Client: The target is a GntR family transcriptional regulator from Mesorhizobium.

Target sequence: MMVVGSSSELKPLDKRPTLADRAYLSLRRALTSGHFAPGEKLTIRDVAAMLDISMTPAKEAMSRLIAEKILRSGSQRSAIVPHLNTHEVGDLYLARISLEASITEEAVNRLTEKDVLKLEAMQSEMETASAESDYKLLLRLNERFHLTIYEAAGMPETFDIIRGLWMRLGPHLNIIFSRQAPTRSFPAHIKLLKSIRARDPVAAAAAVRDDLRLGAERMCQMLADAEKEELTAQAGRTRMPR

Starting minibinder: MKLNEVKNRIVALDADDQGDMIGWAKKQDDGRWKVVAFQDRPDIEVIVPTREAAKAALRELLS

Structure prediction before any mutation:
Amino acid sequence: MMVVGSSSELKPLDKRPTLADRAYLSLRRALTSGHFAPGEKLTIRDVAAMLDISMTPAKEAMSRLIAEKILRSGSQRSAIVPHLNTHEVGDLYLARISLEASITEEAVNRLTEKDVLKLEAMQSEMETASAESDYKLLLRLNERFHLTIYEAAGMPETFDIIRGLWMRLGPHLNIIFSRQAPTRSFPAHIKLLKSIRARDPVAAAAAVRDDLRLGAERMCQMLADAEKEELTAQAGRTRMPR
Amino acid sequence: MKLNEVKNRIVALDADDQGDMIGWAKKQDDGRWKVVAFQDRPDIEVIVPTREAAKAALRELLS
């Protein structure tokens, strides 16, 4: 983003990645790949040591993640990975349903034939991944499928907000799905692809709402199942190894 | 590739001084190590029994 200002104050910065930019991207990748568990504390010192950088860029990267609500501010020099409960998941999905249905409505008549063929190929790949219980691939393909649609709308402010909401759910998806089978069917995706082929924005938005409602139900069930599994394991033994 | 060991974590960094993270390992509550190697497709994830096995797995998977 370019900001016009005085010659000494609001000039655009160099676009080359800084150490803080690289640290931010590395931490994002660590979070979405499950390196940090929900509820875990991240200190600036540990981040700096892990990424082999000084405390300053580590702090800047962590501050950016806190500003984006991907991390929560902790005690001095720390941040915490949020531990979402079912109410918080419902709240995030309420926001997702509202924004993602609306941006889909804007996207439908802007998707090219090449885009639609790509979406259909991704759906076929998701069906294969599901049949093979490859839940990591399924999650990545599902994210790419949705974001491909939303990006076509040409609404970068809304798109960026949506990506942030997906990032905030990411750490829990990795933990939960490592313990449970992925979905086996895609009825809402089938409706969505049909609506896109028909160039019917209202039907496409309705299909996205259906998909996200199904996703919210699955996430809440997986959170409930994970909590039940933890309580059962504690009841079955006196202490877990550390 | 460079492996940085901090407490019960190992981070694999690309070969330059400001290298990106390309994988990690972390000691689990049961004492085994979870290893994740980043890929363009789904990441490779394995569980190994020791820190030394985790370092070897990262070197093999990220080579």

Consultant: Every structure and binding effect discussed here is computed, not measured.

Client: The binder's loop residue Asp43 forms a salt bridge with the target's Arg29. Is binding predicted to be tighter or looser after D43N?

Consultant: Neither, really, so the starting design remains the reference. Asn43 loses the bridge and only grazes the target's Ser33, which suggests that the charge is dispensable when a small polar residue takes its place.

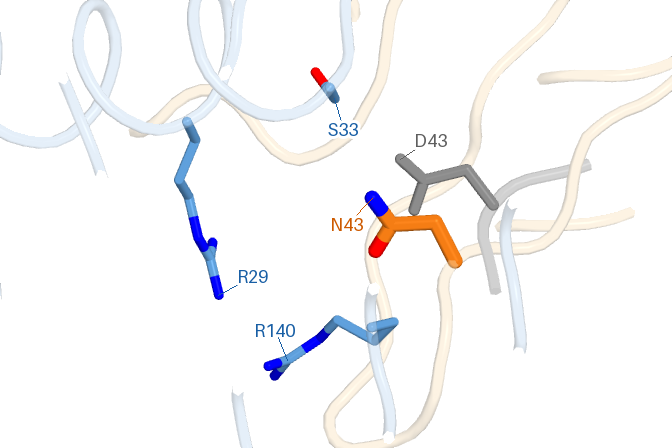
D43N near the target's Arg29, Ser33 and Arg140, with the old side chain gray, the new one orange and target residues blue. These views use one predicted model apiece and draw its polar contacts as dashes; the description keeps to bonds found in a majority of the models.

Client: Val11, on the binder's second strand, rests against the target's Met50. Does V11A improve predicted binding?

Consultant: No, it is neither better nor worse. Alanine still reaches Met50, so a methyl group seems to be enough.

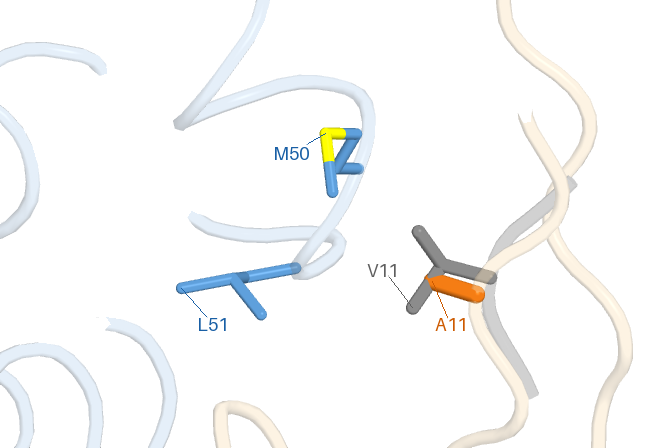
V11A with the target's Met50 and Leu51.

Client: The binder's loop residue Gln39 just brushes the target's Arg29. Should Q39N let it engage more strongly?

Consultant: Yes, more strongly in the prediction, and this mutant becomes the reference. Asn39 is one carbon shorter and lightly touches the target's Arg29 and Arg140. Such faint contacts don't explain the gain.

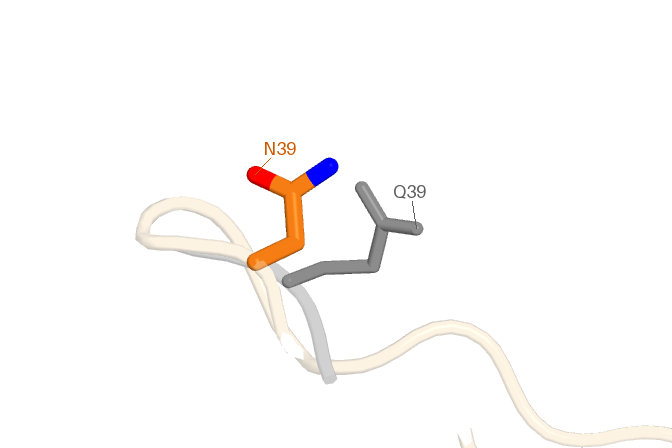
Q39N, with no target residue close enough to be drawn.

Client: Gln18, in a binder loop, lies against the target's Arg22 and hydrogen-bonds to it through the backbone. Is Q18R expected to increase affinity?

Consultant: No change is expected. Arg18 keeps the backbone bond, which needs no particular side chain, but loses the packing. Elsewhere, the binder's Asp43 gains a salt bridge with the target's Arg140.

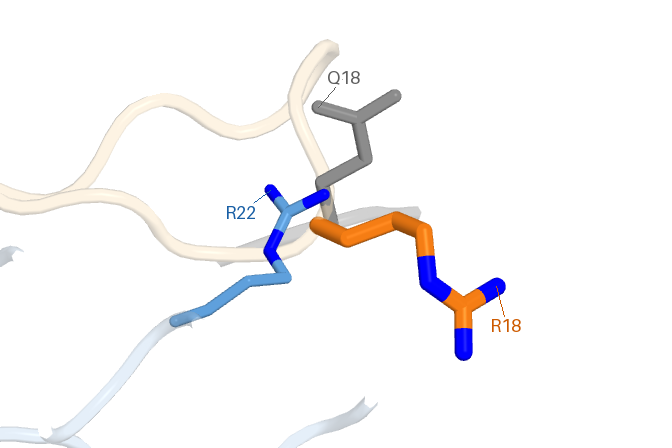
Q18R with the target's Arg22.

Client: On the binder's second strand, Arg9 hydrogen-bonds to the target's His35, leans on His35 and Phe36, and pairs with the charge of Glu40. Tighter or looser with R9H?

Consultant: Predicted binding hardly moves. His9 keeps the His35 and Phe36 contacts, hydrogen-bonds to Glu40 and reaches the target's Met50, which may make up for the lost salt bridge. The binder also gains a backbone hydrogen bond from Asp17 to the target's Arg22, and a salt bridge from Asp43 to Arg140.

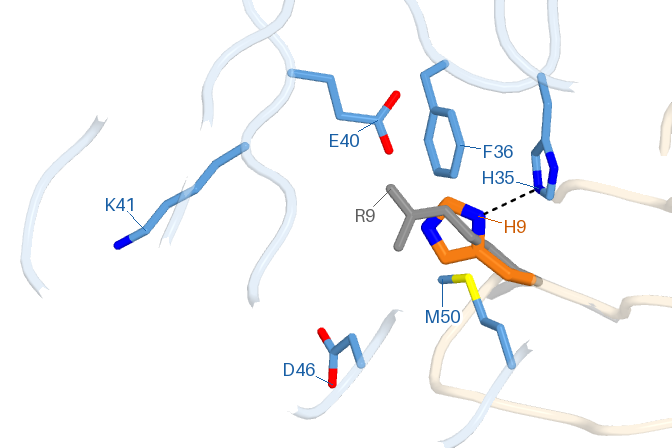
R9H with target residues including His35, Phe36, Glu40 and Met50.

Client: The binder's loop residue Phe38 sits against the target's Arg29. Is the F38W mutant an improvement?

Consultant: No, it is a predicted regression, so we keep phenylalanine. Trp38 touches both Arg29 and the target's Ala30. The larger ring may fit less comfortably against that helix, though the contacts alone don't show why.

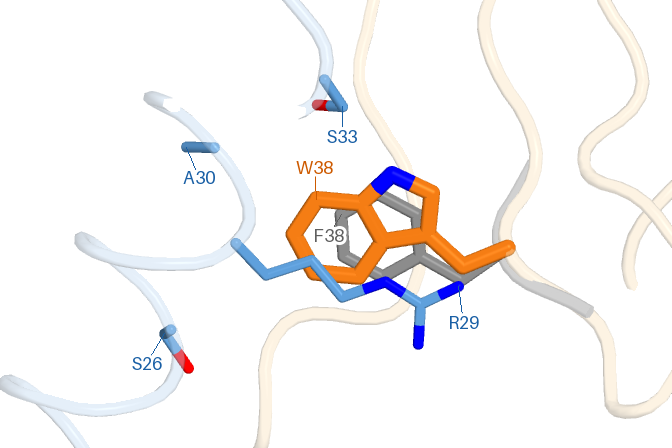
F38W with the target's Ser26, Arg29, Ala30 and Ser33.

Client: Pro42, in a binder loop, nestles against the target's Leu137. Will P42G strengthen the modelled interaction?

Consultant: Yes, it is modelled as stronger, and the reference now carries Q39N and P42G. Gly42 only skims the target's Lys136, Leu137 and Arg140. The binder's Asp43 settles against Lys136, while its Lys26 stops packing against the target's His35. Replacing rigid proline with flexible glycine may let the loop seat itself better.

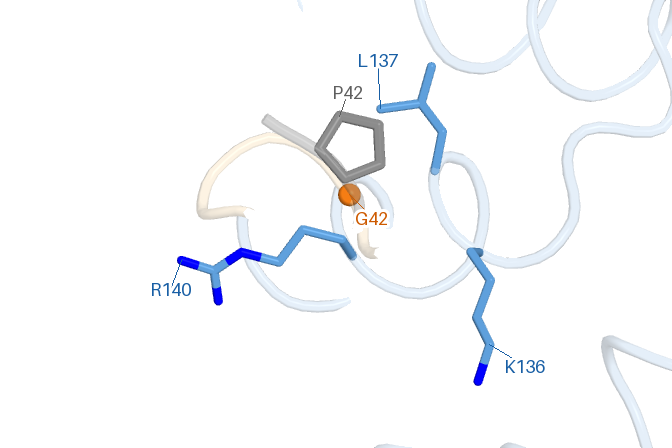
P42G with the target's Lys136, Leu137 and Arg140.

Client: Glu45, on the binder's fifth strand, lies along the target's Tyr135 and Lys136, with a hydrogen bond to the first and a salt bridge to the second. Should we expect higher affinity from E45W?

Consultant: No, about the same is expected. Trp45 retains the packing but loses both polar links. New binder contacts may compensate: Lys34 hydrogen-bonds to the target's Tyr135, Asp17 makes a backbone bond to Arg22, and Lys26 returns to His35.

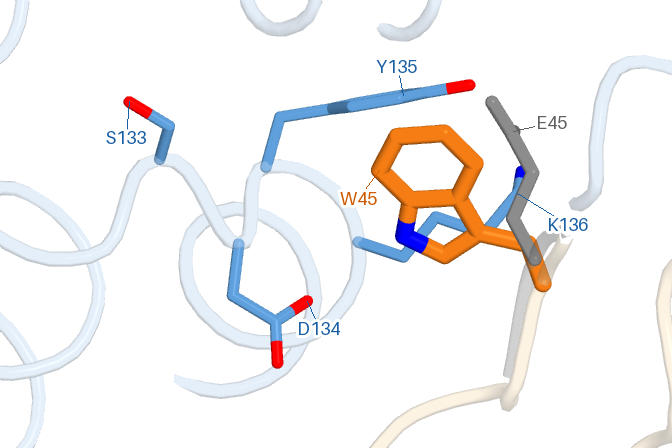
E45W with the target's Ser133, Asp134, Tyr135 and Lys136.

Client: Leu13, on the binder's second strand, meets the target's Leu51. Does L13Q tighten or loosen binding?

Consultant: Neither, by the prediction. Gln13 still covers Leu51 and adds a hydrogen bond to its backbone. The binder's Lys26 regains its packing with the target's His35, but its Asn4 loses a hydrogen bond to the backbone of Ala49, so the changes may cancel.

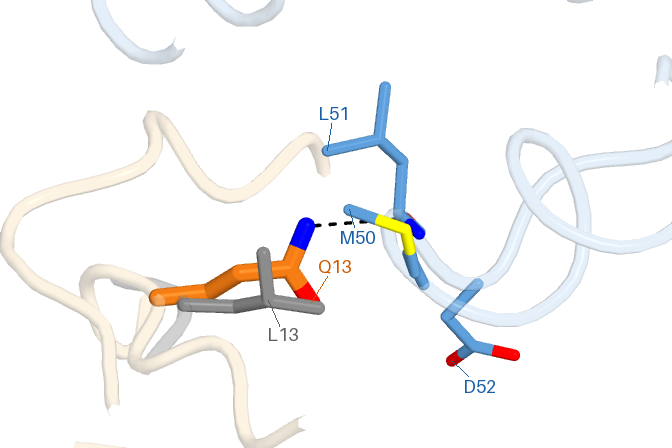
L13Q with the target's Met50, Leu51 and Asp52.

Client: In the current reference, the binder's Gln18 rests on the target's Leu19. Does the Q18K mutant bind better?

Consultant: No, it is computed to be no better and no worse. Lys18 trades that contact for a backbone hydrogen bond to the target's Arg22, and the binder's Asp43 slips off Lys136. As with arginine, a positive charge here appears to offer nothing extra.

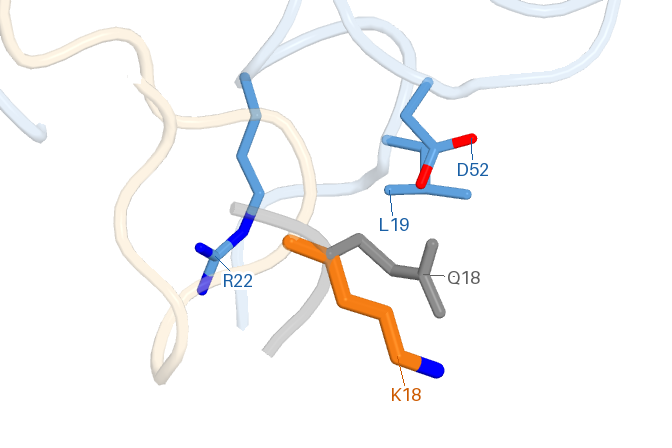
Q18K with the target's Leu19, Arg22 and Asp52.

Client: The binder's loop residue Met21 contacts the target's Ser26, Ala30 and Leu51, with a backbone hydrogen bond to Ser26. Will M21L give a firmer hold?

Consultant: No, the predicted hold is about as firm. Leu21 no longer reaches Leu51 but keeps the rest, so a shorter hydrophobic side chain seems adequate. The binder's Asp17 also gains a backbone bond to the target's Arg22, and its Lys26 lies against His35 again.

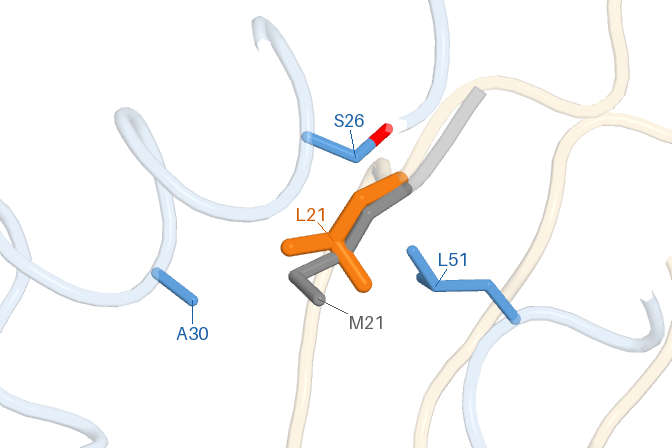
M21L with the target's Ser26, Ala30 and Leu51.

Client: Gly19, in that same binder loop, makes only glancing contact with the target's Arg22. Is affinity expected to rise with G19D?

Consultant: No, a decrease is expected, and the reference stands. Asp19 brings a negative charge near the target's Asp52, so repulsion is a likely cause. The loop may also need the backbone freedom of glycine.

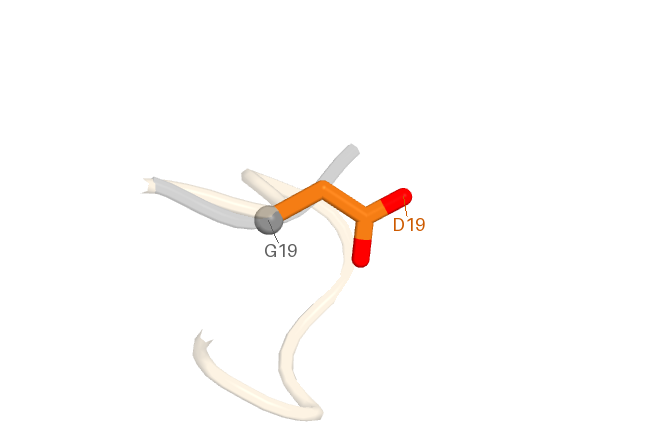
G19D, with no target residue near enough to be shown.

Client: Trp24, on the binder's third strand, hydrogen-bonds to the target's Ser33 and lies over Gly34 and His35. Tighter or looser after W24Y?

Consultant: Far looser, in the prediction, so tryptophan stays. Tyr24 hydrogen-bonds to the backbone of Ser33 and His35 and still touches His35, but leaves Gly34. The binder's Glu45 also loses its salt bridge with the target's Lys136. Tryptophan's broad double ring probably fits this patch in a way that tyrosine cannot.

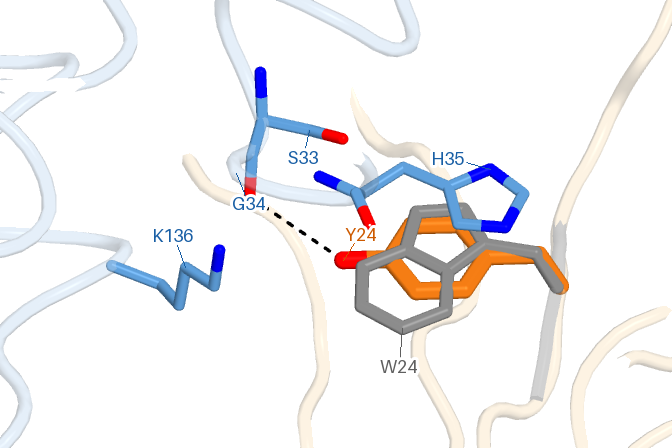
W24Y with the target's Ser33, Gly34, His35 and Lys136.

Client: The binder's Asp43 now has its salt bridge to the target's Arg29 and also touches Lys136. Does D43L improve on that?

Consultant: No, a large regression is predicted, and we retain aspartate. Leu43 lies against the target's Lys136 and Arg140, without the bridge. The binder's Asp40 loses a backbone hydrogen bond to Arg140, although its Asp17 gains a salt bridge with Arg22, and its Met21 gains packing and a backbone bond with Arg29.

Asparagine also gave up the bridge, on an earlier reference, without a predicted penalty. The likelier problem is therefore a bulkier, hydrophobic side chain among these charged groups.

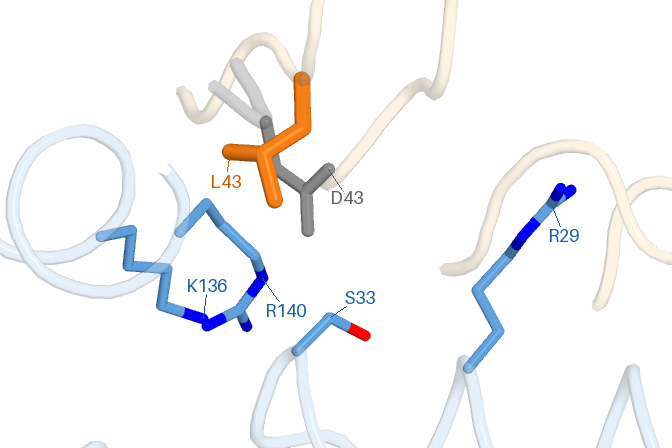
D43L with the target's Arg29, Ser33, Lys136 and Arg140.

Client: The binder's loop residue Asp17 scarcely contacts the target's Arg22. Will D17Y let it engage more strongly?

Consultant: Yes, stronger engagement is predicted, making this mutant the reference. Tyr17 itself still only grazes Arg22, but neighbouring Gln18 now hydrogen-bonds to the backbone of the target's Asp52 and rests against Ile53. The benefit may be indirect, through a repositioned loop.

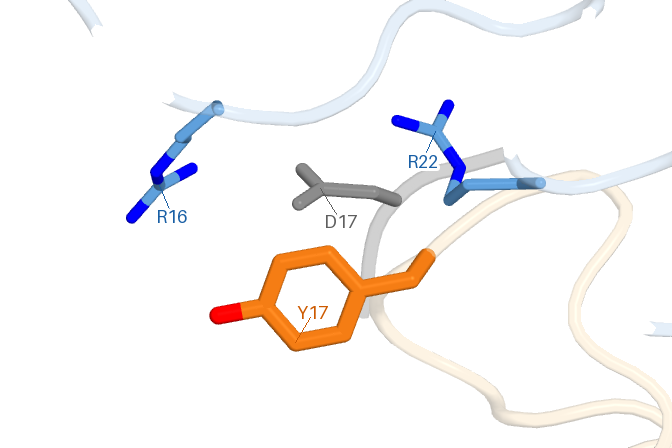
D17Y with the target's Arg16 and Arg22.

Client: Which design is best overall?

Consultant: The one carrying Q39N, P42G and D17Y. It is predicted to bind far better than the starting design, and its interface is modelled with confidence.

Final sequence: MKLNEVKNRIVALDADYQGDMIGWAKKQDDGRWKVVAFNDRGDIEVIVPTREAAKAALRELLS

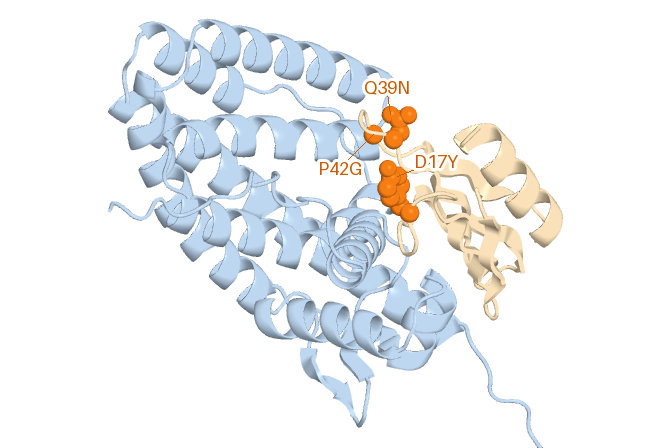
The final complex, with the target pale blue, the binder pale orange and side chains that differ from the start as orange spheres.

Client: So what does this target want from a binder?

Consultant: The predictions favor tryptophan at binder position 24, over the target's Ser33 to His35, and phenylalanine at 38, against Arg29. They favor a small polar residue at 43 and glycine at 19. Tyr17, Asn39 and Gly42 each help despite little direct contact, possibly by shaping the binder's loops.

The target's Ala30, Met50 and Leu51 are covered by binder positions 11, 13 and 21, which tolerate alanine, glutamine and leucine respectively. Around them, binder Arg9 and Lys26 pair with the target's Glu40, and Glu45 with Lys136, though positions 9 and 45 can trade charge for other contacts. Binder Lys2, Lys7 and Arg41 bridge to the target's Asp52, Asp46 and Glu125, but their importance is untested.

The predictions argue against shrinking the binder's ring at 24 to tyrosine, enlarging the one at 38 to tryptophan, putting leucine at 43, or placing an acid at 19 near the target's Asp52.